The target was the Activator of Hsp90 ATPase homologue 1/2-like C-terminal domain-containing protein from the Terrabacteria group.

Target sequence: MGGRAGPRAALSRGWPGTAPLANPPYDPRVGEPDGAPDLELTRVMAAPAAAIWAAWLDPSAVAAWWGPDGFTSTVRLLELRDGGRFEVVMHSPDGTDYENLYLFDEVRPTRGLTYVHQGSEEWGLGPSRTVVLLDEDEALPRRTRVTMRTSYASDEDRRRHLEDFHAADGARQLLERLERVATSGRRAR

Starting minibinder, 65 residues: MKIEIYPDPYAPNIYVLEVDDGERIQRVFYFLEEDGVSVIPFNVDEELDDVIEFVAEKLLELIRQ

The predicted pose of the binder on its target:
Amino acid sequence: MGGRAGPRAALSRGWPGTAPLANPPYDPRVGEPDGAPDLELTRVMAAPAAAIWAAWLDPSAVAAWWGPDGFTSTVRLLELRDGGRFEVVMHSPDGTDYENLYLFDEVRPTRGLTYVHQGSEEWGLGPSRTVVLLDEDEALPRRTRVTMRTSYASDEDRRRHLEDFHAADGARQLLERLERVATSGRRAR
Amino acid sequence: MKIEIYPDPYAPNIYVLEVDDGERIQRVFYFLEEDGVSVIPFNVDEELDDVIEFVAEKLLELIRQ
Repeated sequence: MGGRAGPRAALSRGWPGTAPLANPPYDPRVGEPDGAPDLELTRVMAAPAAAIWAAWLDPSAVAAWWGPDGFTSTVRLLELRDGGRFEVVMHSPDGTDYENLYLFDEVRPTRGLTYVHQGSEEWGLGPSRTVVLLDEDEALPRRTRVTMRTSYASDEDRRRHLEDFHAADGARQLLERLERVATSGRRAR
Repeated sequence: MKIEIYPDPYAPNIYVLEVDDGERIQRVFYFLEEDGVSVIPFNVDEELDDVIEFVAEKLLELIRQ
């Protein structure tokens, strides 16, 4: 399966001066399941959208904020683009490693992104779809509203995530960690 | 040691300074605005501060011409 295409045209396209300067509009409803999301969190972060987006662009930054409190992460692959792969191992405080594969559906720099967790047969989890929105205040550009919406594959997956795996707490903790990285971007530790 | 500066392929108003010293890769992101440049380094060695500032100054010159 390797070596399937010639030279990557994407590396020679989009150079400054030949590509649009503005990020494309993002409509988060494209590809969402019907109805309300199963989980939605919103956090107004004391950071501009650029700083939050940089925390997604840098794999070492992602390793610092990805996951609930007490976890550390190893980013194996981060292709932050439409159709890209995101492979990360989350290390629990008890020494258990959780291998995760996400596929990005849409990536819109400084505006938002959508990814699909591929699930885990080992942990009995089906796939889930998450939309992340960045809405920067025009009057206060150092403030960004970040919204995270997740939909699960079934009612049983929803119950397992929300009740058994405490997904709401995990998502809140992840957003708090993201803000810490984004607000300390110049000298992040 | 390899130092590269390149635009982000999805957002050409974003430039990346990438420093690879053979042990790790450090990245700084530059967001070009109409009248300024926002500089976002994450866990980047202080020894690179002069290079980071030099790049920011050159990008400012580029957007102001």

The site centred on an alanine-rich helical surface of the target. Binder F29, F31, I40 and F42 covered target residues including A50, A51, A54, A55 and L57. Around them, binder Y10 and A11 met the target near R81 and P109, while binder R27 and D49 formed salt bridges with target D58 and R187, respectively. Every structure and binding outcome here came from computation, not experiment.

## Mutant 1: N43Y

With N43Y, the design was expected to bind about as well as the start. Binder N43, in a loop, had no lasting partner, and tyrosine only grazed target S60, A61, A64 and V181. The pose shifted, bringing binder Y15 and L59 against target W15 and moving the salt bridge of binder D49 from target R187 to R186. The start remained the working design.

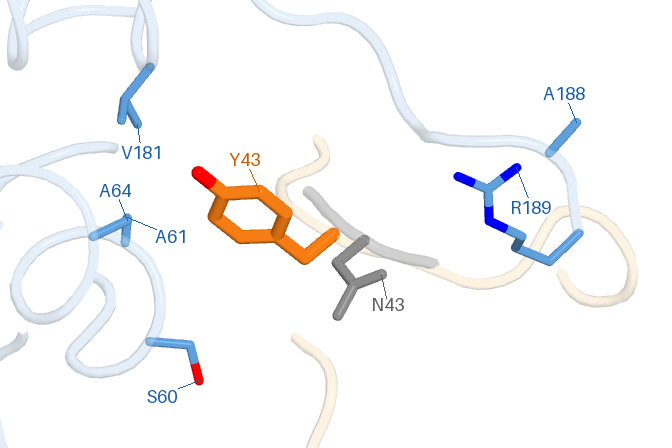
N43Y near target S60, A61, A64 and V181, with the old side chain gray, the new one orange and target residues blue. The close-ups each come from a single predicted structure, whose polar contacts are dashed; only those that persist from model to model count as bonds in the text.

## Mutant 2: F31W

The F31W mutant was expected to be a much weaker binder and was dropped. On the binder's third strand, F31 had rested against target A50, A54 and T110, whereas the mutant could not be placed reliably. Tryptophan's larger ring system may not have fitted that space.

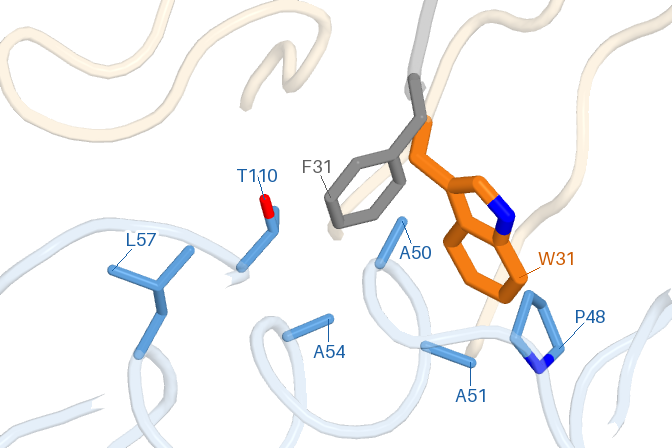
F31W with target P48, A50, A51, A54, L57 and T110.

## Mutant 3: N43D

N43D left expected binding essentially unchanged and was not kept. Although the pose moved, neither asparagine nor aspartate engaged the target consistently, so the added charge apparently had little to act on.

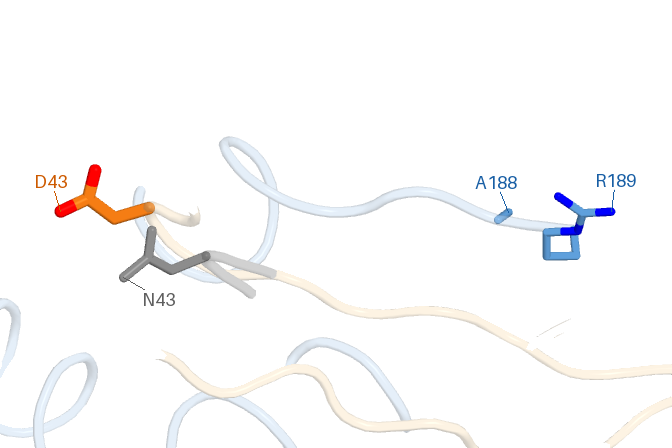
N43D with target A188 and R189.

## Mutant 4: F31Y

A much weaker binder was expected from F31Y, so phenylalanine stayed. Its fit against target A50, A54 and T110 gave way to an uncertain binding arrangement. Tyrosine adds only a hydroxyl, which suggested little tolerance here for extra length or polarity.

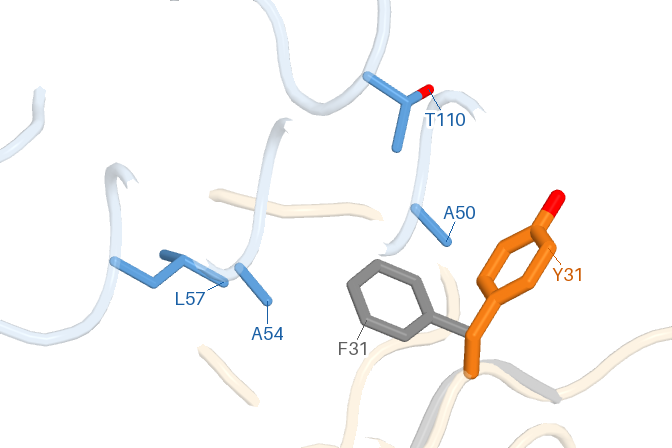
F31Y, laid onto the earlier design's pose, with target A50, A54, L57 and T110.

## Mutant 5: N13Y

The N13Y mutant was expected to be neither a stronger nor a weaker binder and was set aside. Unlike asparagine, tyrosine in this binder loop reached target A22, N23 and P109. In the altered pose, however, binder A11 left target P109, binder F31 left target A54, and binder D49 lost its salt bridge. The gains and losses may have cancelled.

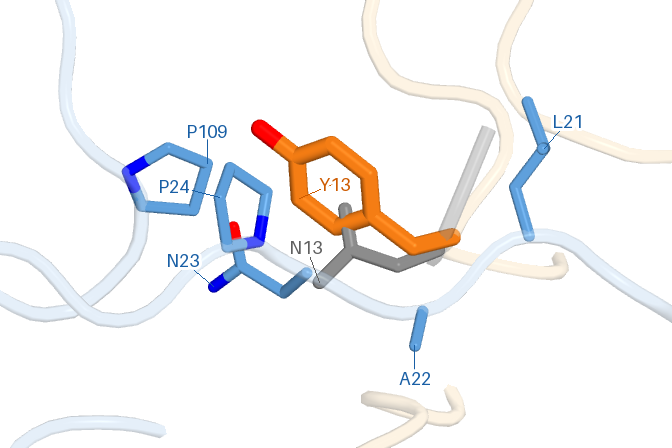
N13Y with target A22, N23 and P109, the old binder laid onto the new pose.

## Mutant 6: I5F

I5F was expected to make a stronger binder, and this mutant became the working design. Isoleucine on the first strand had made no persistent contact, but phenylalanine lay against target W15, plausibly because its broad ring suited an aromatic partner. The binder also resettled, with its F31 reaching target L57 and its I40 reaching target A50, which may have contributed.

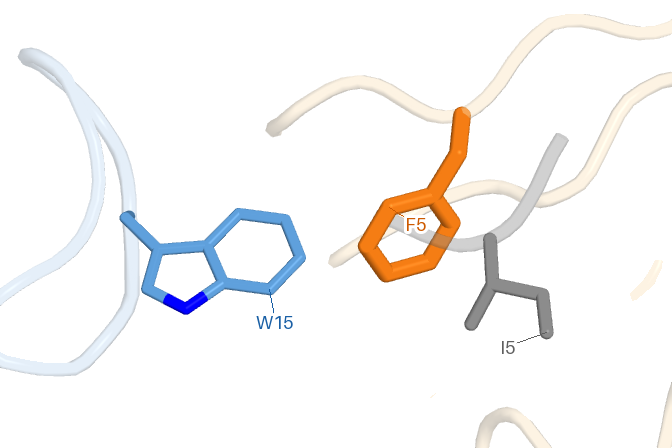
I5F with target W15.

## Mutant 7: F29L+R64K

Carrying F29L+R64K, the design was expected to be a far weaker binder, and neither replacement was kept. Binder F29, on the third strand, had covered target A54, L57 and D58, while R64 in the binder's helix had no regular partner. No dependable pose emerged for the mutant. Loss of the aromatic face was the likelier cause, though neither replacement was tried alone.

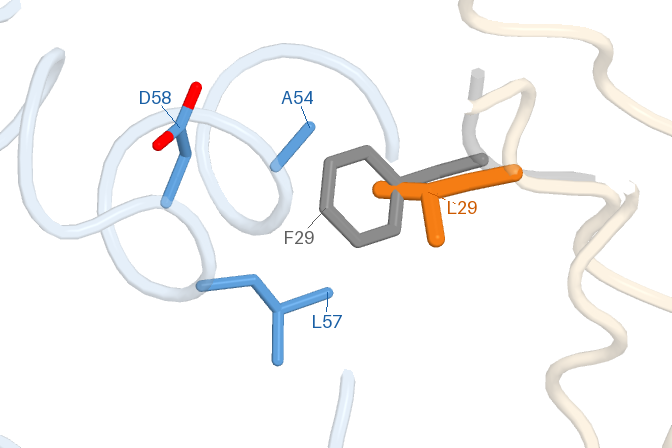
F29L with target A54, L57 and D58.

## Mutant 8: Y15F

Y15F was expected to give a comparable binder, and tyrosine was retained. In the working design, this second-strand residue leaned on target W15 and P16. Phenylalanine lost those contacts as the pose shifted, suggesting that they contributed little.

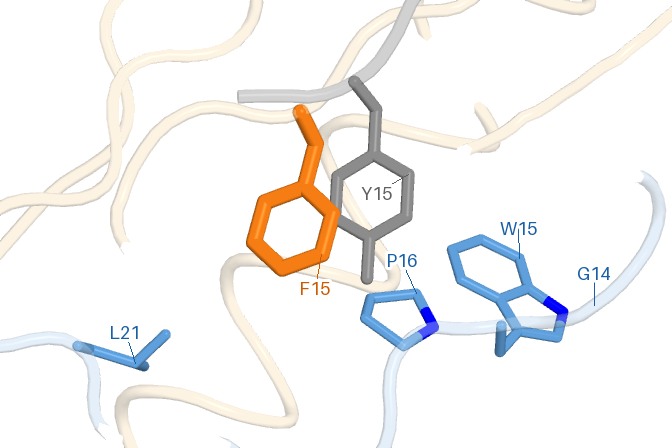
Y15F with target G14, W15, P16 and L21.

## Mutant 9: F5I+I14W

The F5I+I14W mutant was expected to be a much weaker binder and was discarded. Binder F5 had touched target W15, and binder I14, on the second strand, had touched target L57. The mutant had no well-defined placement. F5I undid an earlier gain, and tryptophan may have crowded the surface around target L57, but their shares of the loss could not be separated.

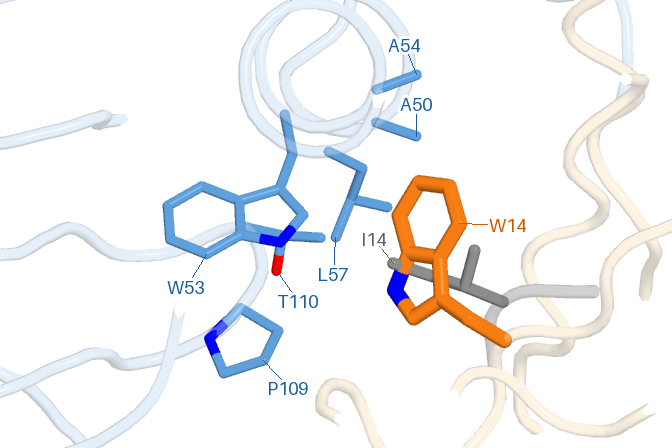
I14W with target A50, W53, A54, L57, P109 and T110.

## Mutant 10: P7R+S38E

A stronger binder was expected from P7R+S38E, and both replacements joined I5F in the working design. At position 7 on the binder's first strand, neither proline nor arginine held on to the target. On the fourth strand, S38 had only brushed target A50, whereas the longer glutamate lay against target P48 and A50 and formed a salt bridge with target R142.

As the pose adjusted, binder Y10 gained a hydrogen bond to target R81, and binder F31 left target L57. The new charge pair offered a plausible explanation for the gain, but no mutant isolated it.

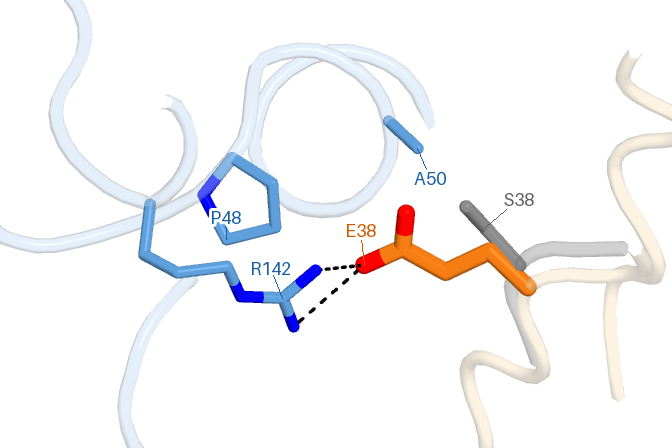
S38E with target P48, A50 and R142.

## Mutant 11: A11I+I40V

Together, A11I+I40V were expected to make a far weaker binder and were not adopted. Binder loop position 11 met target P109 as either alanine or isoleucine. On the fourth strand, I40 had spanned target A50, A51 and A54, and the shorter valine no longer reached A50. The pose moved, and binder Y10 lost its hydrogen bond to target R81. Thinner packing at position 40, added bulk at 11, or both could have been responsible.

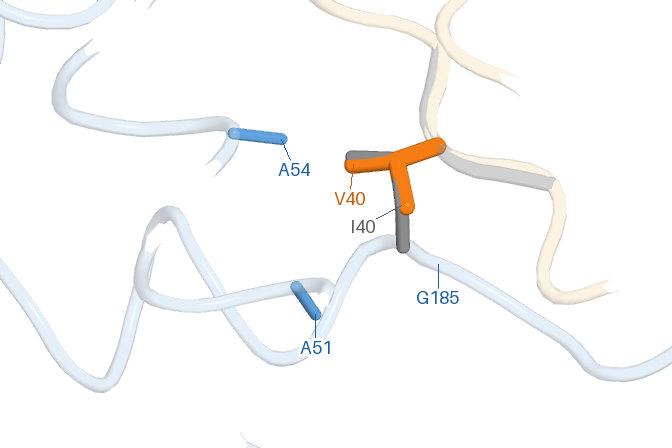
I40V with target A51, A54 and G185, the old binder laid onto the new pose.

## Mutant 12: Y15F

Made in the updated working design, Y15F was again expected to leave binding about the same. This time tyrosine lacked a stable contact, while binder F15 and L62 both met target W15 in a shifted pose. Gaining contact here seemed to matter as little as losing it had, and tyrosine stayed.

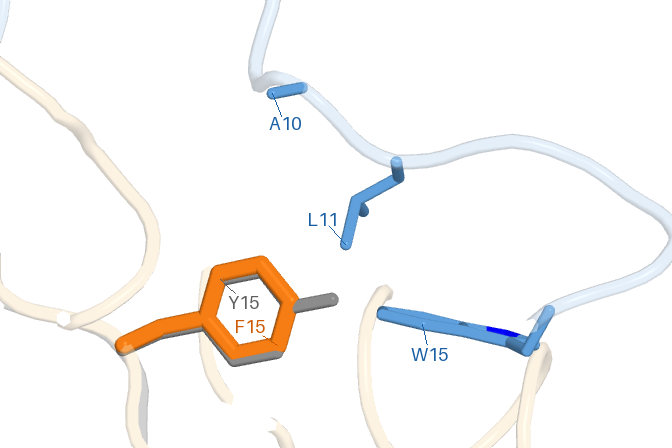
Y15F with target A10, L11 and W15, the old binder laid onto the new pose.

## Mutant 13: F31I+V44D

With F31I+V44D, a much weaker binder was expected, and the pair was dropped. Binder F31 had nestled among target A50, W53, A54 and T110, while binder loop residue V44 had no consistent contact. The mutant's position on the target was unresolved. Branched isoleucine probably could not substitute for the flat ring, although harm from the new charge at position 44 could not be excluded.

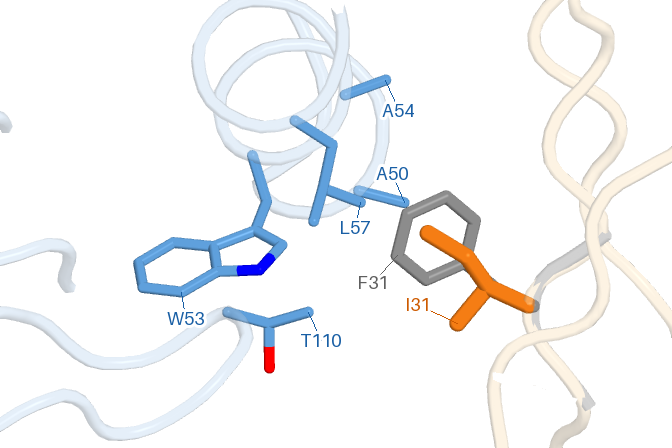
F31I, laid onto the earlier design's pose, with target A50, W53, A54, L57 and T110.

## Mutant 14: P41S

The P41S mutant was expected to be a stronger binder and became the working design. Proline on the binder's fourth strand had rested against target R186, and serine instead made a backbone-to-backbone hydrogen bond with it. Proline lacks an amide hydrogen and restricts the backbone, so its removal probably allowed better pairing with the target strand. In the accompanying shift, binder R27 reached target P59, while binder E38 slid off target P48 and A50.

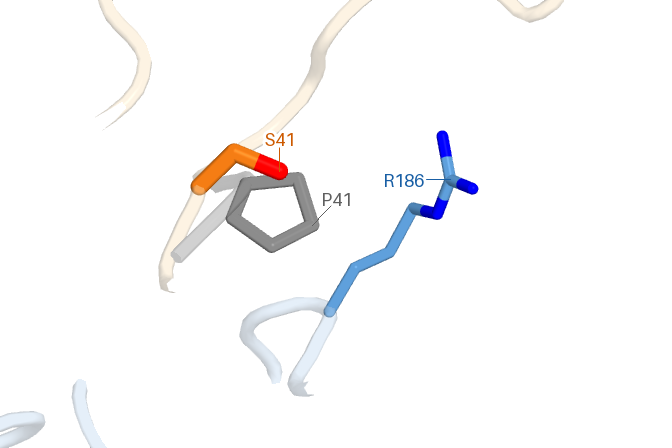
P41S with target R186.

## Mutant 15: A11E+F42I

A11E+F42I was expected to yield a far weaker binder and was not kept. Binder position 11 still touched target P109. Binder loop residue F42 had spread across target A54, A55, A61, V181 and G185, but isoleucine missed A61 and G185. With the changed pose, binder R27 left target P59, and binder F31 traded target A54 for L57. Reduced coverage at position 42 was a reasonable explanation, though glutamate beside the target's nonpolar proline may also have cost something.

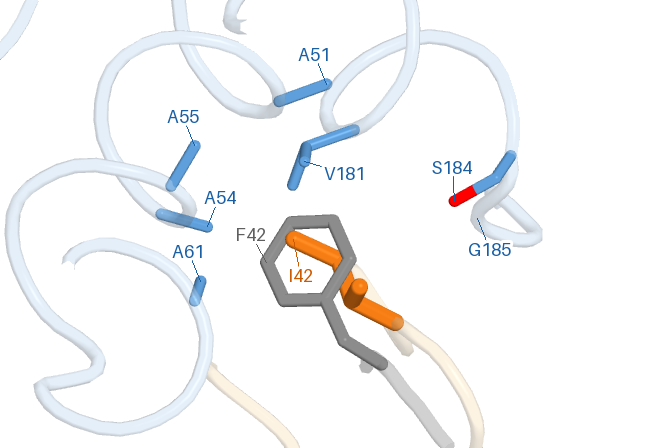
F42I with target A54, A55, A61, V181 and G185.

## What the predictions favored

The best design carried I5F+P7R+S38E+P41S and was expected to be a much stronger binder than the start, with a confidently modelled interface.

Final sequence: MKIEFYRDPYAPNIYVLEVDDGERIQRVFYFLEEDGVEVISFNVDEELDDVIEFVAEKLLELIRQ

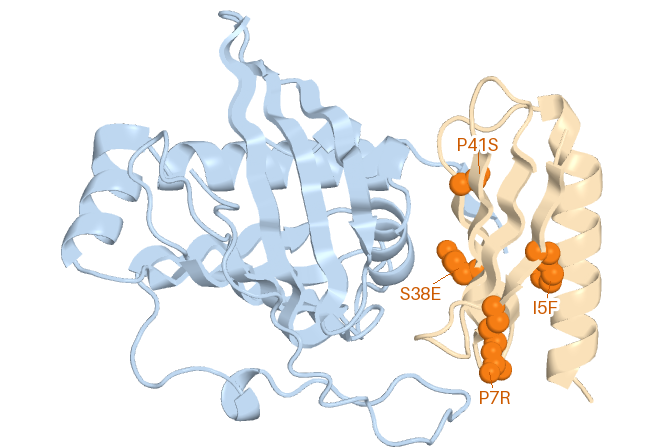
The whole final complex, with the target pale blue, the binder pale orange and side chains that differ from the start as orange spheres.

The predictions favored broad hydrophobic cover over the target's small helical side chains: phenylalanine at binder positions 29, 31 and 42 and isoleucine at 40 surrounded target A54, with binder I14 against target L57. The evidence was clearest at 31, where tyrosine and tryptophan each sharply weakened predicted binding. Smaller side chains at 29, 31, 40 and 42, and larger ones at 11 and 14, also looked best avoided, although these appeared only in double mutants.

Beside this core, the models favored a fourth strand free to pair with the target, with serine rather than proline at 41. Binder V39 and S41 made backbone hydrogen bonds with target A188 and R186, respectively. Complementary charges completed the interface, pairing binder R27 with target D58, binder D35 with target R189, and binder D49 with target R186.

Phenylalanine at binder position 5 and the R7 and E38 pair were also favored, although none was among the final model's steady contacts, leaving their roles less certain. Binder positions 13, 15 and 43 tolerated the replacements tried. Above all, the predictions favored keeping the phenylalanine-rich core intact and proline out of the pairing strand.